The target was BolA-like protein 2.

Target sequence: MTQPNNRPGFITNSRLVPPAHTFGKKKTPKMSKYTAKYLEDKLKEQLQAQHVQVTDESDGCGGKFSVVIVSEAFKNKTLLQKHRLVNSTLAEELKEIHAFSQKSYTPEEWEKVQQQQQ

Starting antibody Fv, numbered sequentially along each chain: VH: QVQLVQSGAEVKKPGASVKVSCKASGYTFILFDMEWVRQAPRQGLEWMGEIFPESGSTRLNQKFKDRVTMTRDTSTSTVYMELSSLRSEDTAVYYCARANIVIGFDYWGQGTLVTVSS VL: DIVMTQTPLSLSVTPGQPASISCRSSQSLDEEDEDIKLYWYLHKPGQPPQLLIYEVSNRASGVPDRFSGSGSGTDFTLKISRVEAEDVGVYYCMQYRDGTYTFGGGTKVEIK

This is the structural model for those sequences.
């Protein structure tokens, strides 16, 4: 199993990767110390977000999360600028999280996404 | 309501150390960096460094790196700044401030006057 | 380290008149794919500093719309369209880059 270094997530890149598993007499895989709740609270408070949903997608080989964030802080930002803001918010945590993907919306964008699903 | 309450004024002799406390309330303490800023008489504001209370990790202004120590106690939601080998030039008001990744230093303590005189 | 230079050092304004404060950085603050981290603070006598403007041009909560910020590269400006008595104090710009915050030297605003 290939284990890339920490990589920032992109909106559409839902990955995979349970990291390597080695069994029998080997140690259990390490878990990330960060919980979905911790990340959710930090993103909500730091970005003053009206909605944050964090999903823990780990298979026990390290932290893997996906996140949906709705915040006015994303107004007038390009996709890459939104990703960098989120990554900066979680700069310390991303040192230990192996995979992280994000969908970041302004409230106006989020409203359109929800209408599209009706 | 976010509030940062600092310890009281101190008078010190050259060569001594001072430890200023900053107690936070009204928000989730471990989710925000805490900054230290000082202002000497008739001078501007000077950033000294920051601490992230969740991990205790710090980033320090190079000017102070050998003389400043920043710590925290998560059980009391308190950060500390200790400045050693005091000089008369260290006479200043010392502020703690909460950092928000989007907005900057959004809440400030009341300030602590430290006077260094022989 | 980035040096932030403010002009003027002081400004004496008749109430109701505009004021303009300049902040210049020793290096460009433009960032590829990030907002420019340039802030303005007001330090009133007897109070801690208060945030006015973040990311060049965004007003902080509760800041009146007579305050506006602009600029890019190395040159930034804070404007007060109509100075009021409560605006007296020292104004500071601040930048963040590469883990370091730096304040300008300050601009004192007084009422004539």

All structures and effects were computed rather than measured, with each effect inferred by comparing predicted interfaces.

In round 1, the binder carrying light D33Y showed a large predicted loss of affinity against the starting design, the first reference. In CDR-L1, light Asp33 had rested against target Leu80. The variant could not be placed reliably on the target, so its contacts offered no explanation.

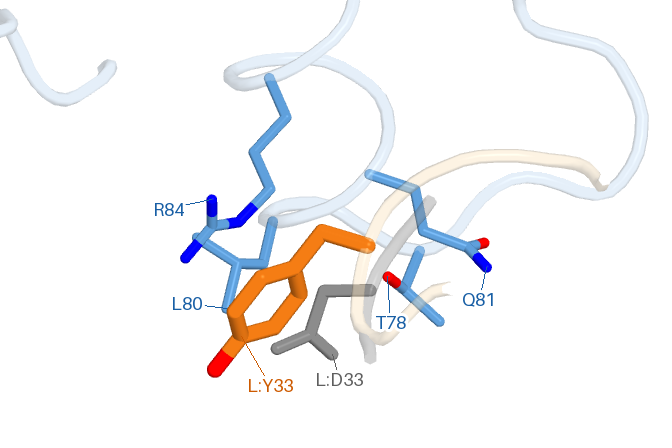
Light D33Y overlaid on the reference pose, with the old side chain gray, the new one orange and target Thr78, Leu80, Gln81 and Arg84 blue. Each close-up shows one of several predicted models, with close polar atoms joined by dashes; the discussion ignores those that don't recur across predictions.

Round 2 combined heavy S57D, heavy I101N and light D33L, and predicted affinity sank far below the reference. No dependable pose emerged. Heavy Ile101 in CDR-H3 had packed against target Gln46 and Thr89, so a polar replacement may have been costly, though its effect was not isolated.

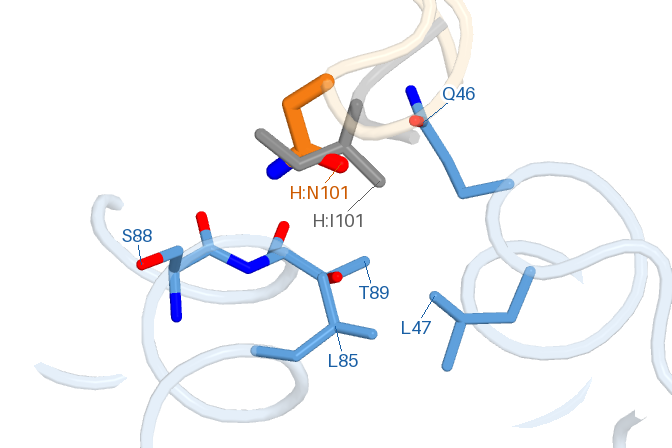
Heavy I101N overlaid on the reference pose, near target Gln46, Leu85 and Thr89.

According to the model, heavy F32R with heavy I101F likely weakened binding greatly in round 3. Heavy Phe32 in CDR-H1 had lain against target Glu45 and Gln46, and heavy Ile101 also met Gln46. Added charge or bulk may have disrupted this patch, but the variant's placement was uncertain.

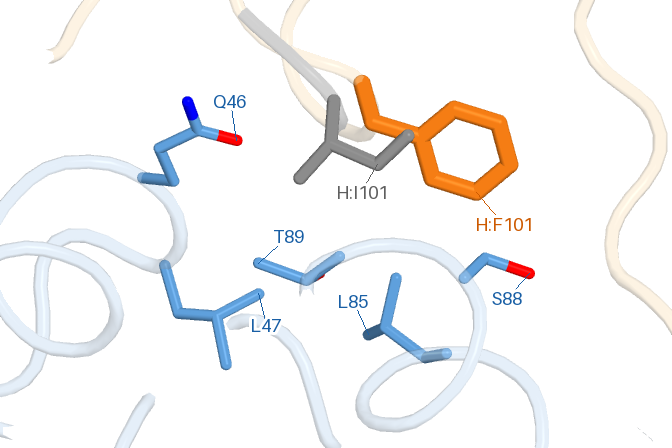
Heavy I101F beside target Gln46, Leu47, Leu85 and Thr89.

Compared with the reference, round 4's heavy L31I showed essentially no change in predicted affinity. Isoleucine retained the packing on helical target residues Tyr38, Lys42 and Glu45 and the backbone hydrogen bond to Gln46. Contacts with target Asp41 and Leu47 lapsed, as did light Glu55's salt bridge to target Lys77, at no evident cost. Leucine stayed.

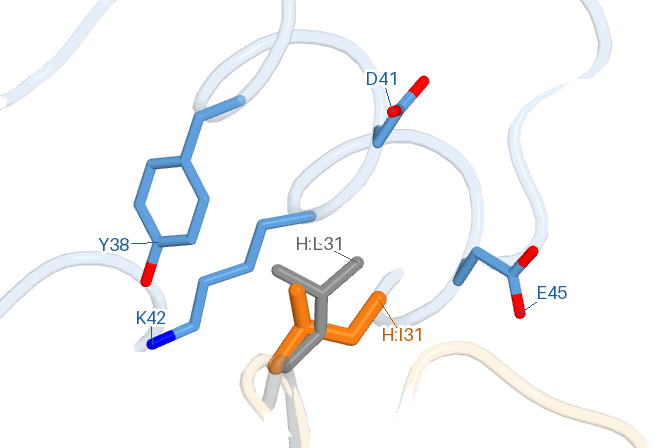
Heavy L31I near target Tyr38, Asp41, Lys42 and Glu45, with the old binder overlaid on the new pose.

In round 5, the light D35V variant's predicted affinity rose far above the reference. Light Asp35 in CDR-L1 had formed a salt bridge with Lys77 in a target loop, whereas valine packed against that lysine. Valine may have suited the lysine's hydrocarbon stem while avoiding the cost of stripping water from a carboxylate. Elsewhere, heavy Ile101 gained target Leu85, while heavy Thr28 and Val102 lost contacts. This became the reference.

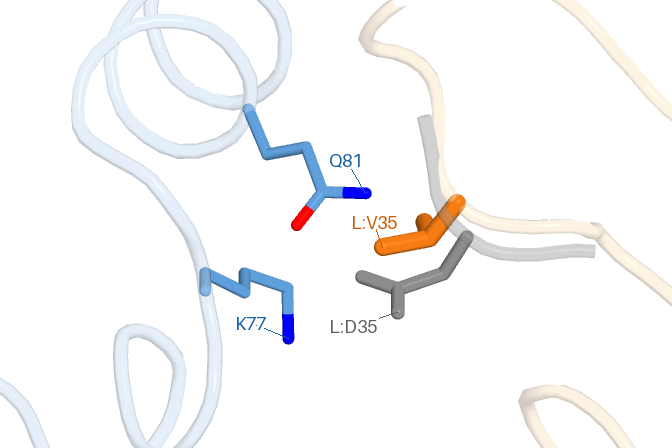
Light D35V beside target Lys77 and Gln81.

As modelled, heavy L31F with heavy F52N likely enhanced binding in round 6. Heavy Phe31 met the same target residues as leucine, perhaps covering the helix more fully, while heavy Asn52 in CDR-H2 only grazed target Glu92, where phenylalanine had packed. Heavy Thr28 gained hydrogen bonding to target Glu45, and heavy Ile30 and Glu54 left target Tyr38. Both substitutions were kept, with neither separately creditable.

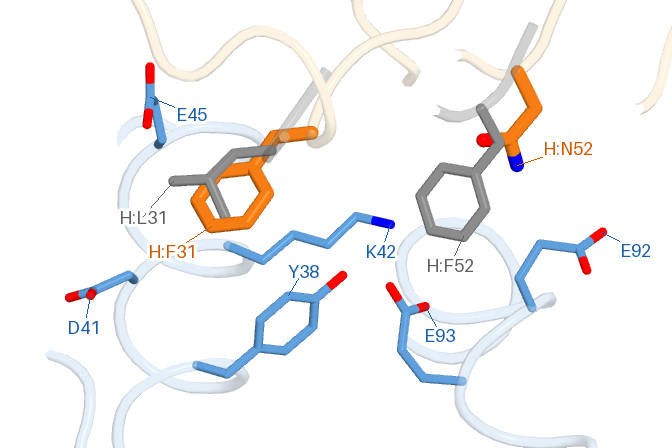
Heavy L31F and F52N with target Tyr38, Lys42, Glu45 and Glu92.

Relative to that reference, round 7's reversal, light V35D, showed a loss of predicted affinity. Aspartate restored the salt bridge and still packed against target Lys77, but lacked valine's contact with target Gln81. Nonpolar packing again appeared more useful here than charge pairing, and valine remained.

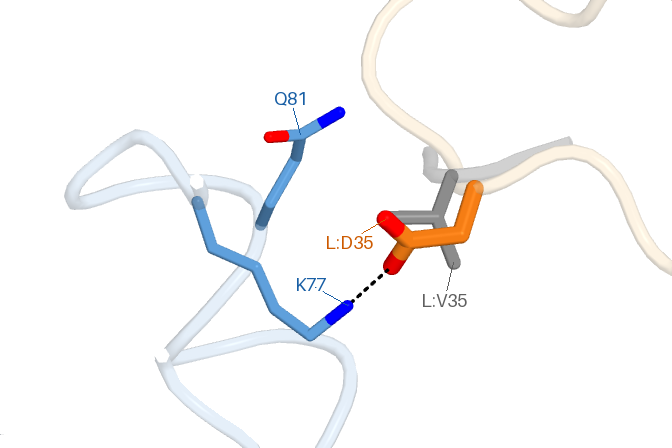
Light V35D beside target Lys77 and Gln81.

With heavy F31H, E54H and F105L in round 8, predicted affinity stayed about level with the reference. Heavy His31 gave up target Tyr38 but hydrogen-bonded to Glu45. Heavy His54 traded a salt bridge with target Lys33 for packing on target Tyr34 and Tyr38, while heavy position 105 had no lasting contact either way. Heavy Ser55 and Ser57 gained hydrogen bonds to target Glu92. Gains and losses may have cancelled, and nothing was kept.

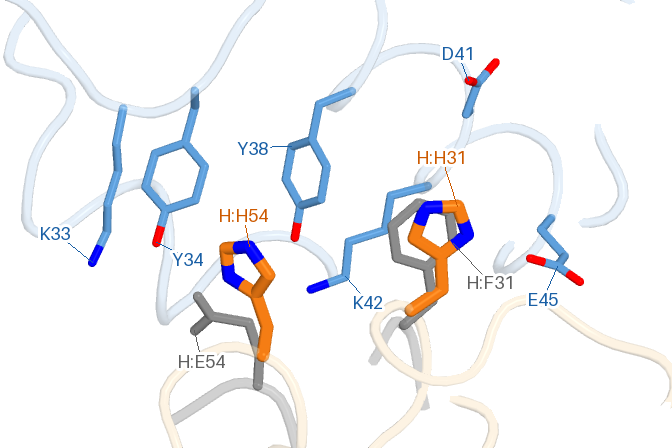
Heavy F31H and E54H with target Lys33, Tyr34, Tyr38 and Glu45.

The model suggested that heavy N52L, heavy I103L and light E34Y together strengthened binding in round 9. Heavy Leu52 restored packing against target Glu92, while heavy Leu103, like isoleucine, only brushed target Gln48. Light Tyr34 lost glutamate's salt bridge but still lay against target Arg84, a plausible partner for an aromatic ring. Heavy Ile101 also gained packing on target Gln46. All three entered the reference, their individual shares unresolved.

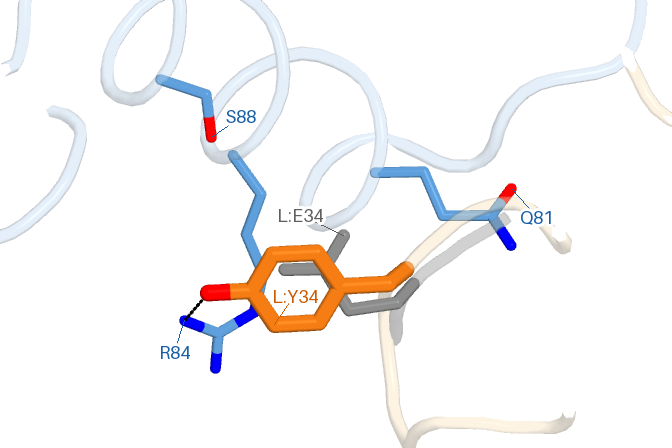
Light E34Y beside target Gln81, Arg84 and Ser88.

In round 10, the binder carrying heavy F31E and light Y34Q showed a steep predicted loss against the reference, with no trustworthy pose. Both aromatic rings were removed from their target helices, and heavy Glu31 might also have been repelled by target Asp41 and Glu45.

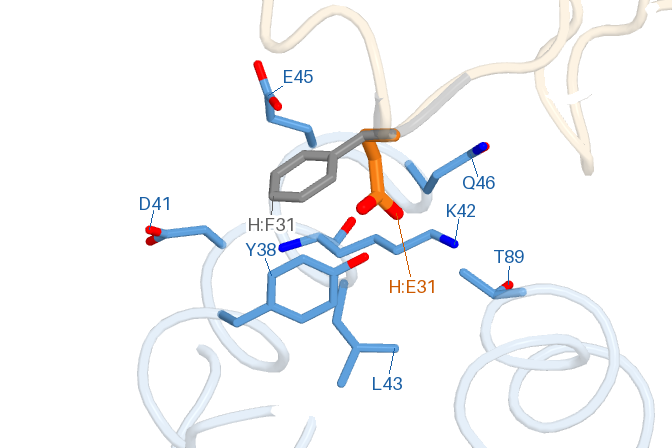
Heavy F31E overlaid on the reference pose, near target Tyr38, Asp41, Lys42 and Glu45.

Round 11 paired heavy F31I with light E55T, and expected affinity fell far below the reference. Heavy Ile31 lost the ring's contacts with target Tyr38 and Glu45, and light Thr55 in CDR-L2 lost the salt bridge to target Lys77. Heavy Glu54's hydrogen bond to target Tyr38 also disappeared. Either substitution could have been responsible.

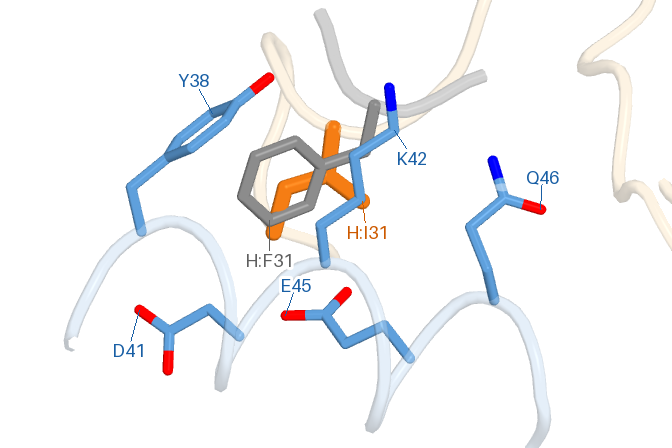
Heavy F31I beside target Tyr38, Asp41, Lys42 and Glu45.

By the model's account, heavy F32S with light D33Y likely left binding about unchanged in round 12. Heavy Ser32 replaced ring packing with a hydrogen bond to target Gln46, and light Tyr33 reached target Arg84 as well as Leu80. The pose shifted, with heavy Val102 meeting target Ala73 and heavy Ile101 losing its backbone bond to target Gln46. The contrast with round 1 suggested that this tyrosine's effect depended on its surroundings. The reference stood.

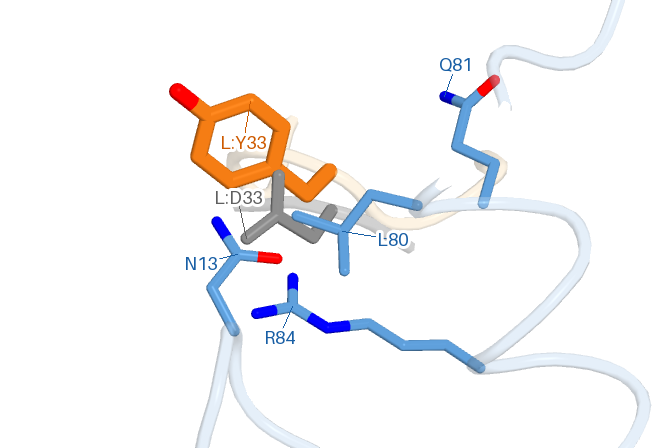
Light D33Y near target Leu80, Gln81 and Arg84, with the old binder overlaid on the new pose.

Against the reference, round 13's heavy E54I, heavy I101Q and light E32Q showed a large predicted loss of affinity, and the binder's position was unresolved. Light Glu32 had scarcely reached target Arg84, whereas heavy Glu54 had bonded to target Tyr38 and heavy Ile101 had nestled against target Gln46, Leu85 and Ser88. Polarity at heavy 101 was again a possible cause.

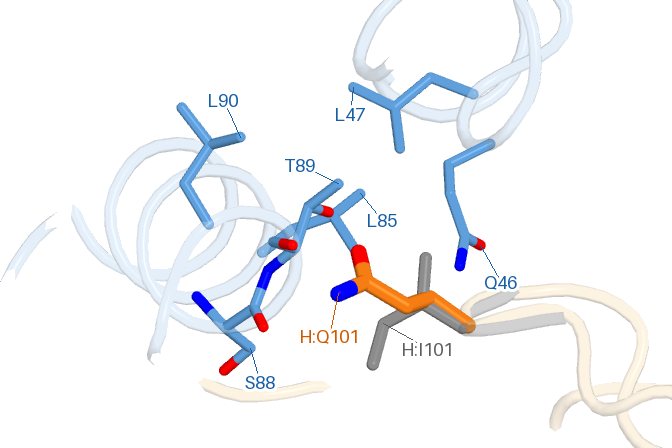
Heavy I101Q overlaid on the reference pose, near target Gln46, Leu85 and Ser88.

With heavy T28V and light Y34E in round 14, predicted affinity dropped below the reference. Valine resembles threonine in shape but lacks its hydroxyl, and heavy Thr28's hydrogen bonds from CDR-H1 to target Glu45 gave way to a faint contact. Light Glu34 regained its salt bridge to target Arg84, which did not prevent the overall loss.

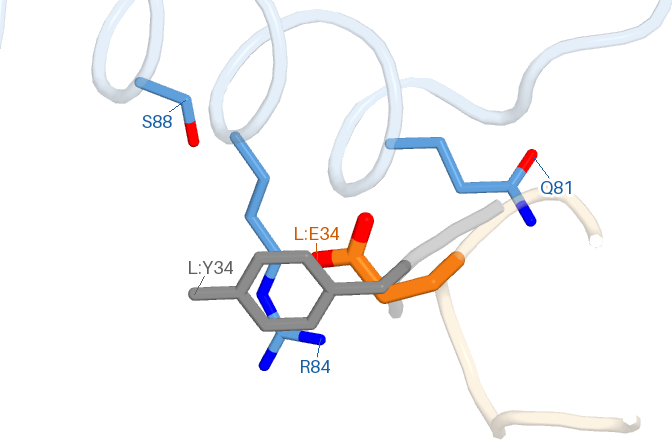
Light Y34E beside target Gln81, Arg84 and Ser88.

In round 15, the model indicated that heavy T28I alone likely diminished binding sharply. No reliable pose was available, but isoleucine's side chain cannot donate a hydrogen bond to target Glu45, and its extra bulk may have fitted poorly.

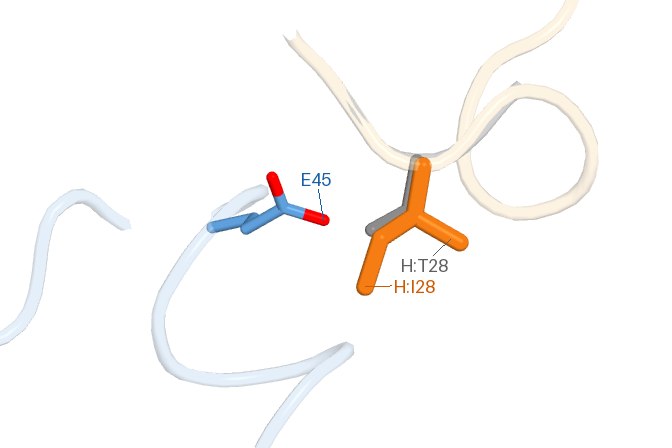
Heavy T28I overlaid on the reference pose, near target Glu45.

Round 16's binder, carrying heavy F31D, F32N and V102W, showed far lower predicted affinity than the reference and could not be positioned with confidence. It lost both CDR-H1 rings that had lain against target Glu45, and put a bulky tryptophan where heavy Val102 had met target Leu85. Lost packing, repulsion and crowding were all plausible.

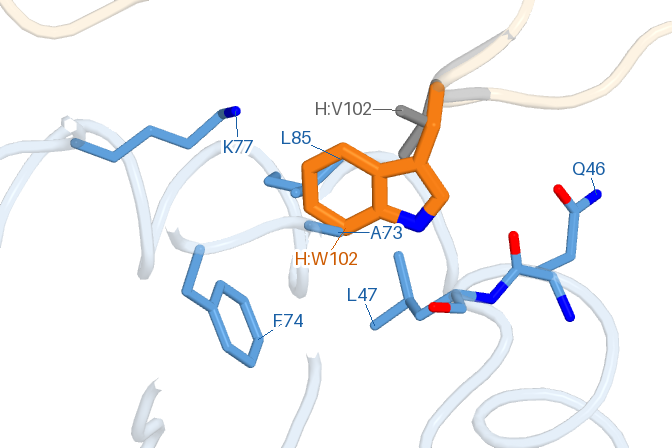
Heavy V102W overlaid on the reference pose, near target Leu47, Ala73, Phe74 and Leu85.

In round 17, the heavy T28H variant's computed affinity sank far below the reference. Histidine preserved the hydrogen bonding to target Glu45 and added packing, so the contacts did not explain the loss. A hydrogen-bond donor alone seemed insufficient here.

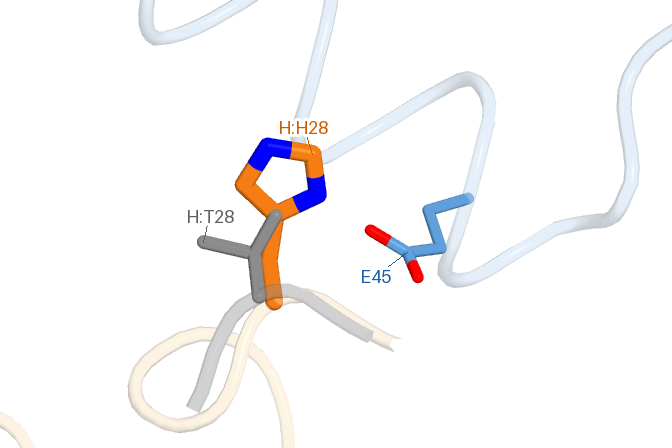
Heavy T28H beside target Glu45.

The best design was the reference from round 9, predicted to bind far better than the start. It carried heavy L31F, F52L and I103L with light E34Y and D35V.

Final sequence: VH: QVQLVQSGAEVKKPGASVKVSCKASGYTFIFFDMEWVRQAPRQGLEWMGEILPESGSTRLNQKFKDRVTMTRDTSTSTVYMELSSLRSEDTAVYYCARANIVLGFDYWGQGTLVTVSS VL: DIVMTQTPLSLSVTPGQPASISCRSSQSLDEEDYVIKLYWYLHKPGQPPQLLIYEVSNRASGVPDRFSGSGSGTDFTLKISRVEAEDVGVYYCMQYRDGTYTFGGGTKVEIK

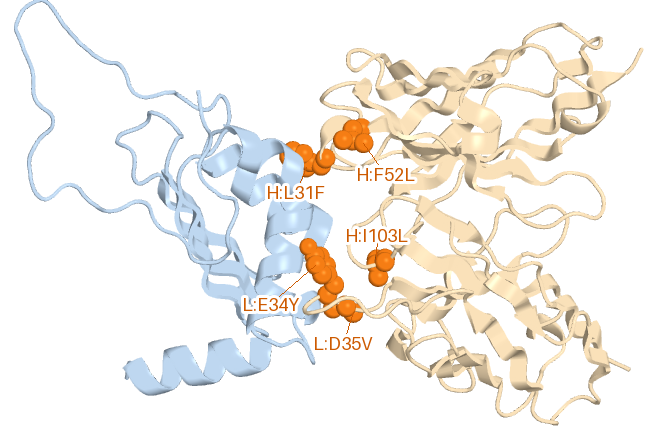
The final complex, with the target pale blue, the binder pale orange and side chains that differ from the start as orange spheres.

Along the target's Tyr38 to Gln46 helix, the predictions favored threonine at heavy 28 and broad hydrophobic packing from heavy Phe31, supported by heavy Phe32 and a hydrogen bond from heavy Asn100. Aliphatic heavy Ile101 and Val102 covered target Leu85, and heavy Leu52 met target Glu92. Target Lys77 was best served by nonpolar light Val35 alongside acidic light Glu55, while aromatic light Tyr34 lay against target Arg84.

Single substitutions argued against aspartate at light 35, isoleucine or histidine at heavy 28 and, in the starting background, tyrosine at light 33. Less certainly, combined substitutions argued against acids at heavy 31, polar or aromatic residues at heavy 101, bulk at heavy 102 and removing the acid at light 55. Overall, the predictions favored fitted packing with a few well-placed polar contacts over simply adding salt bridges.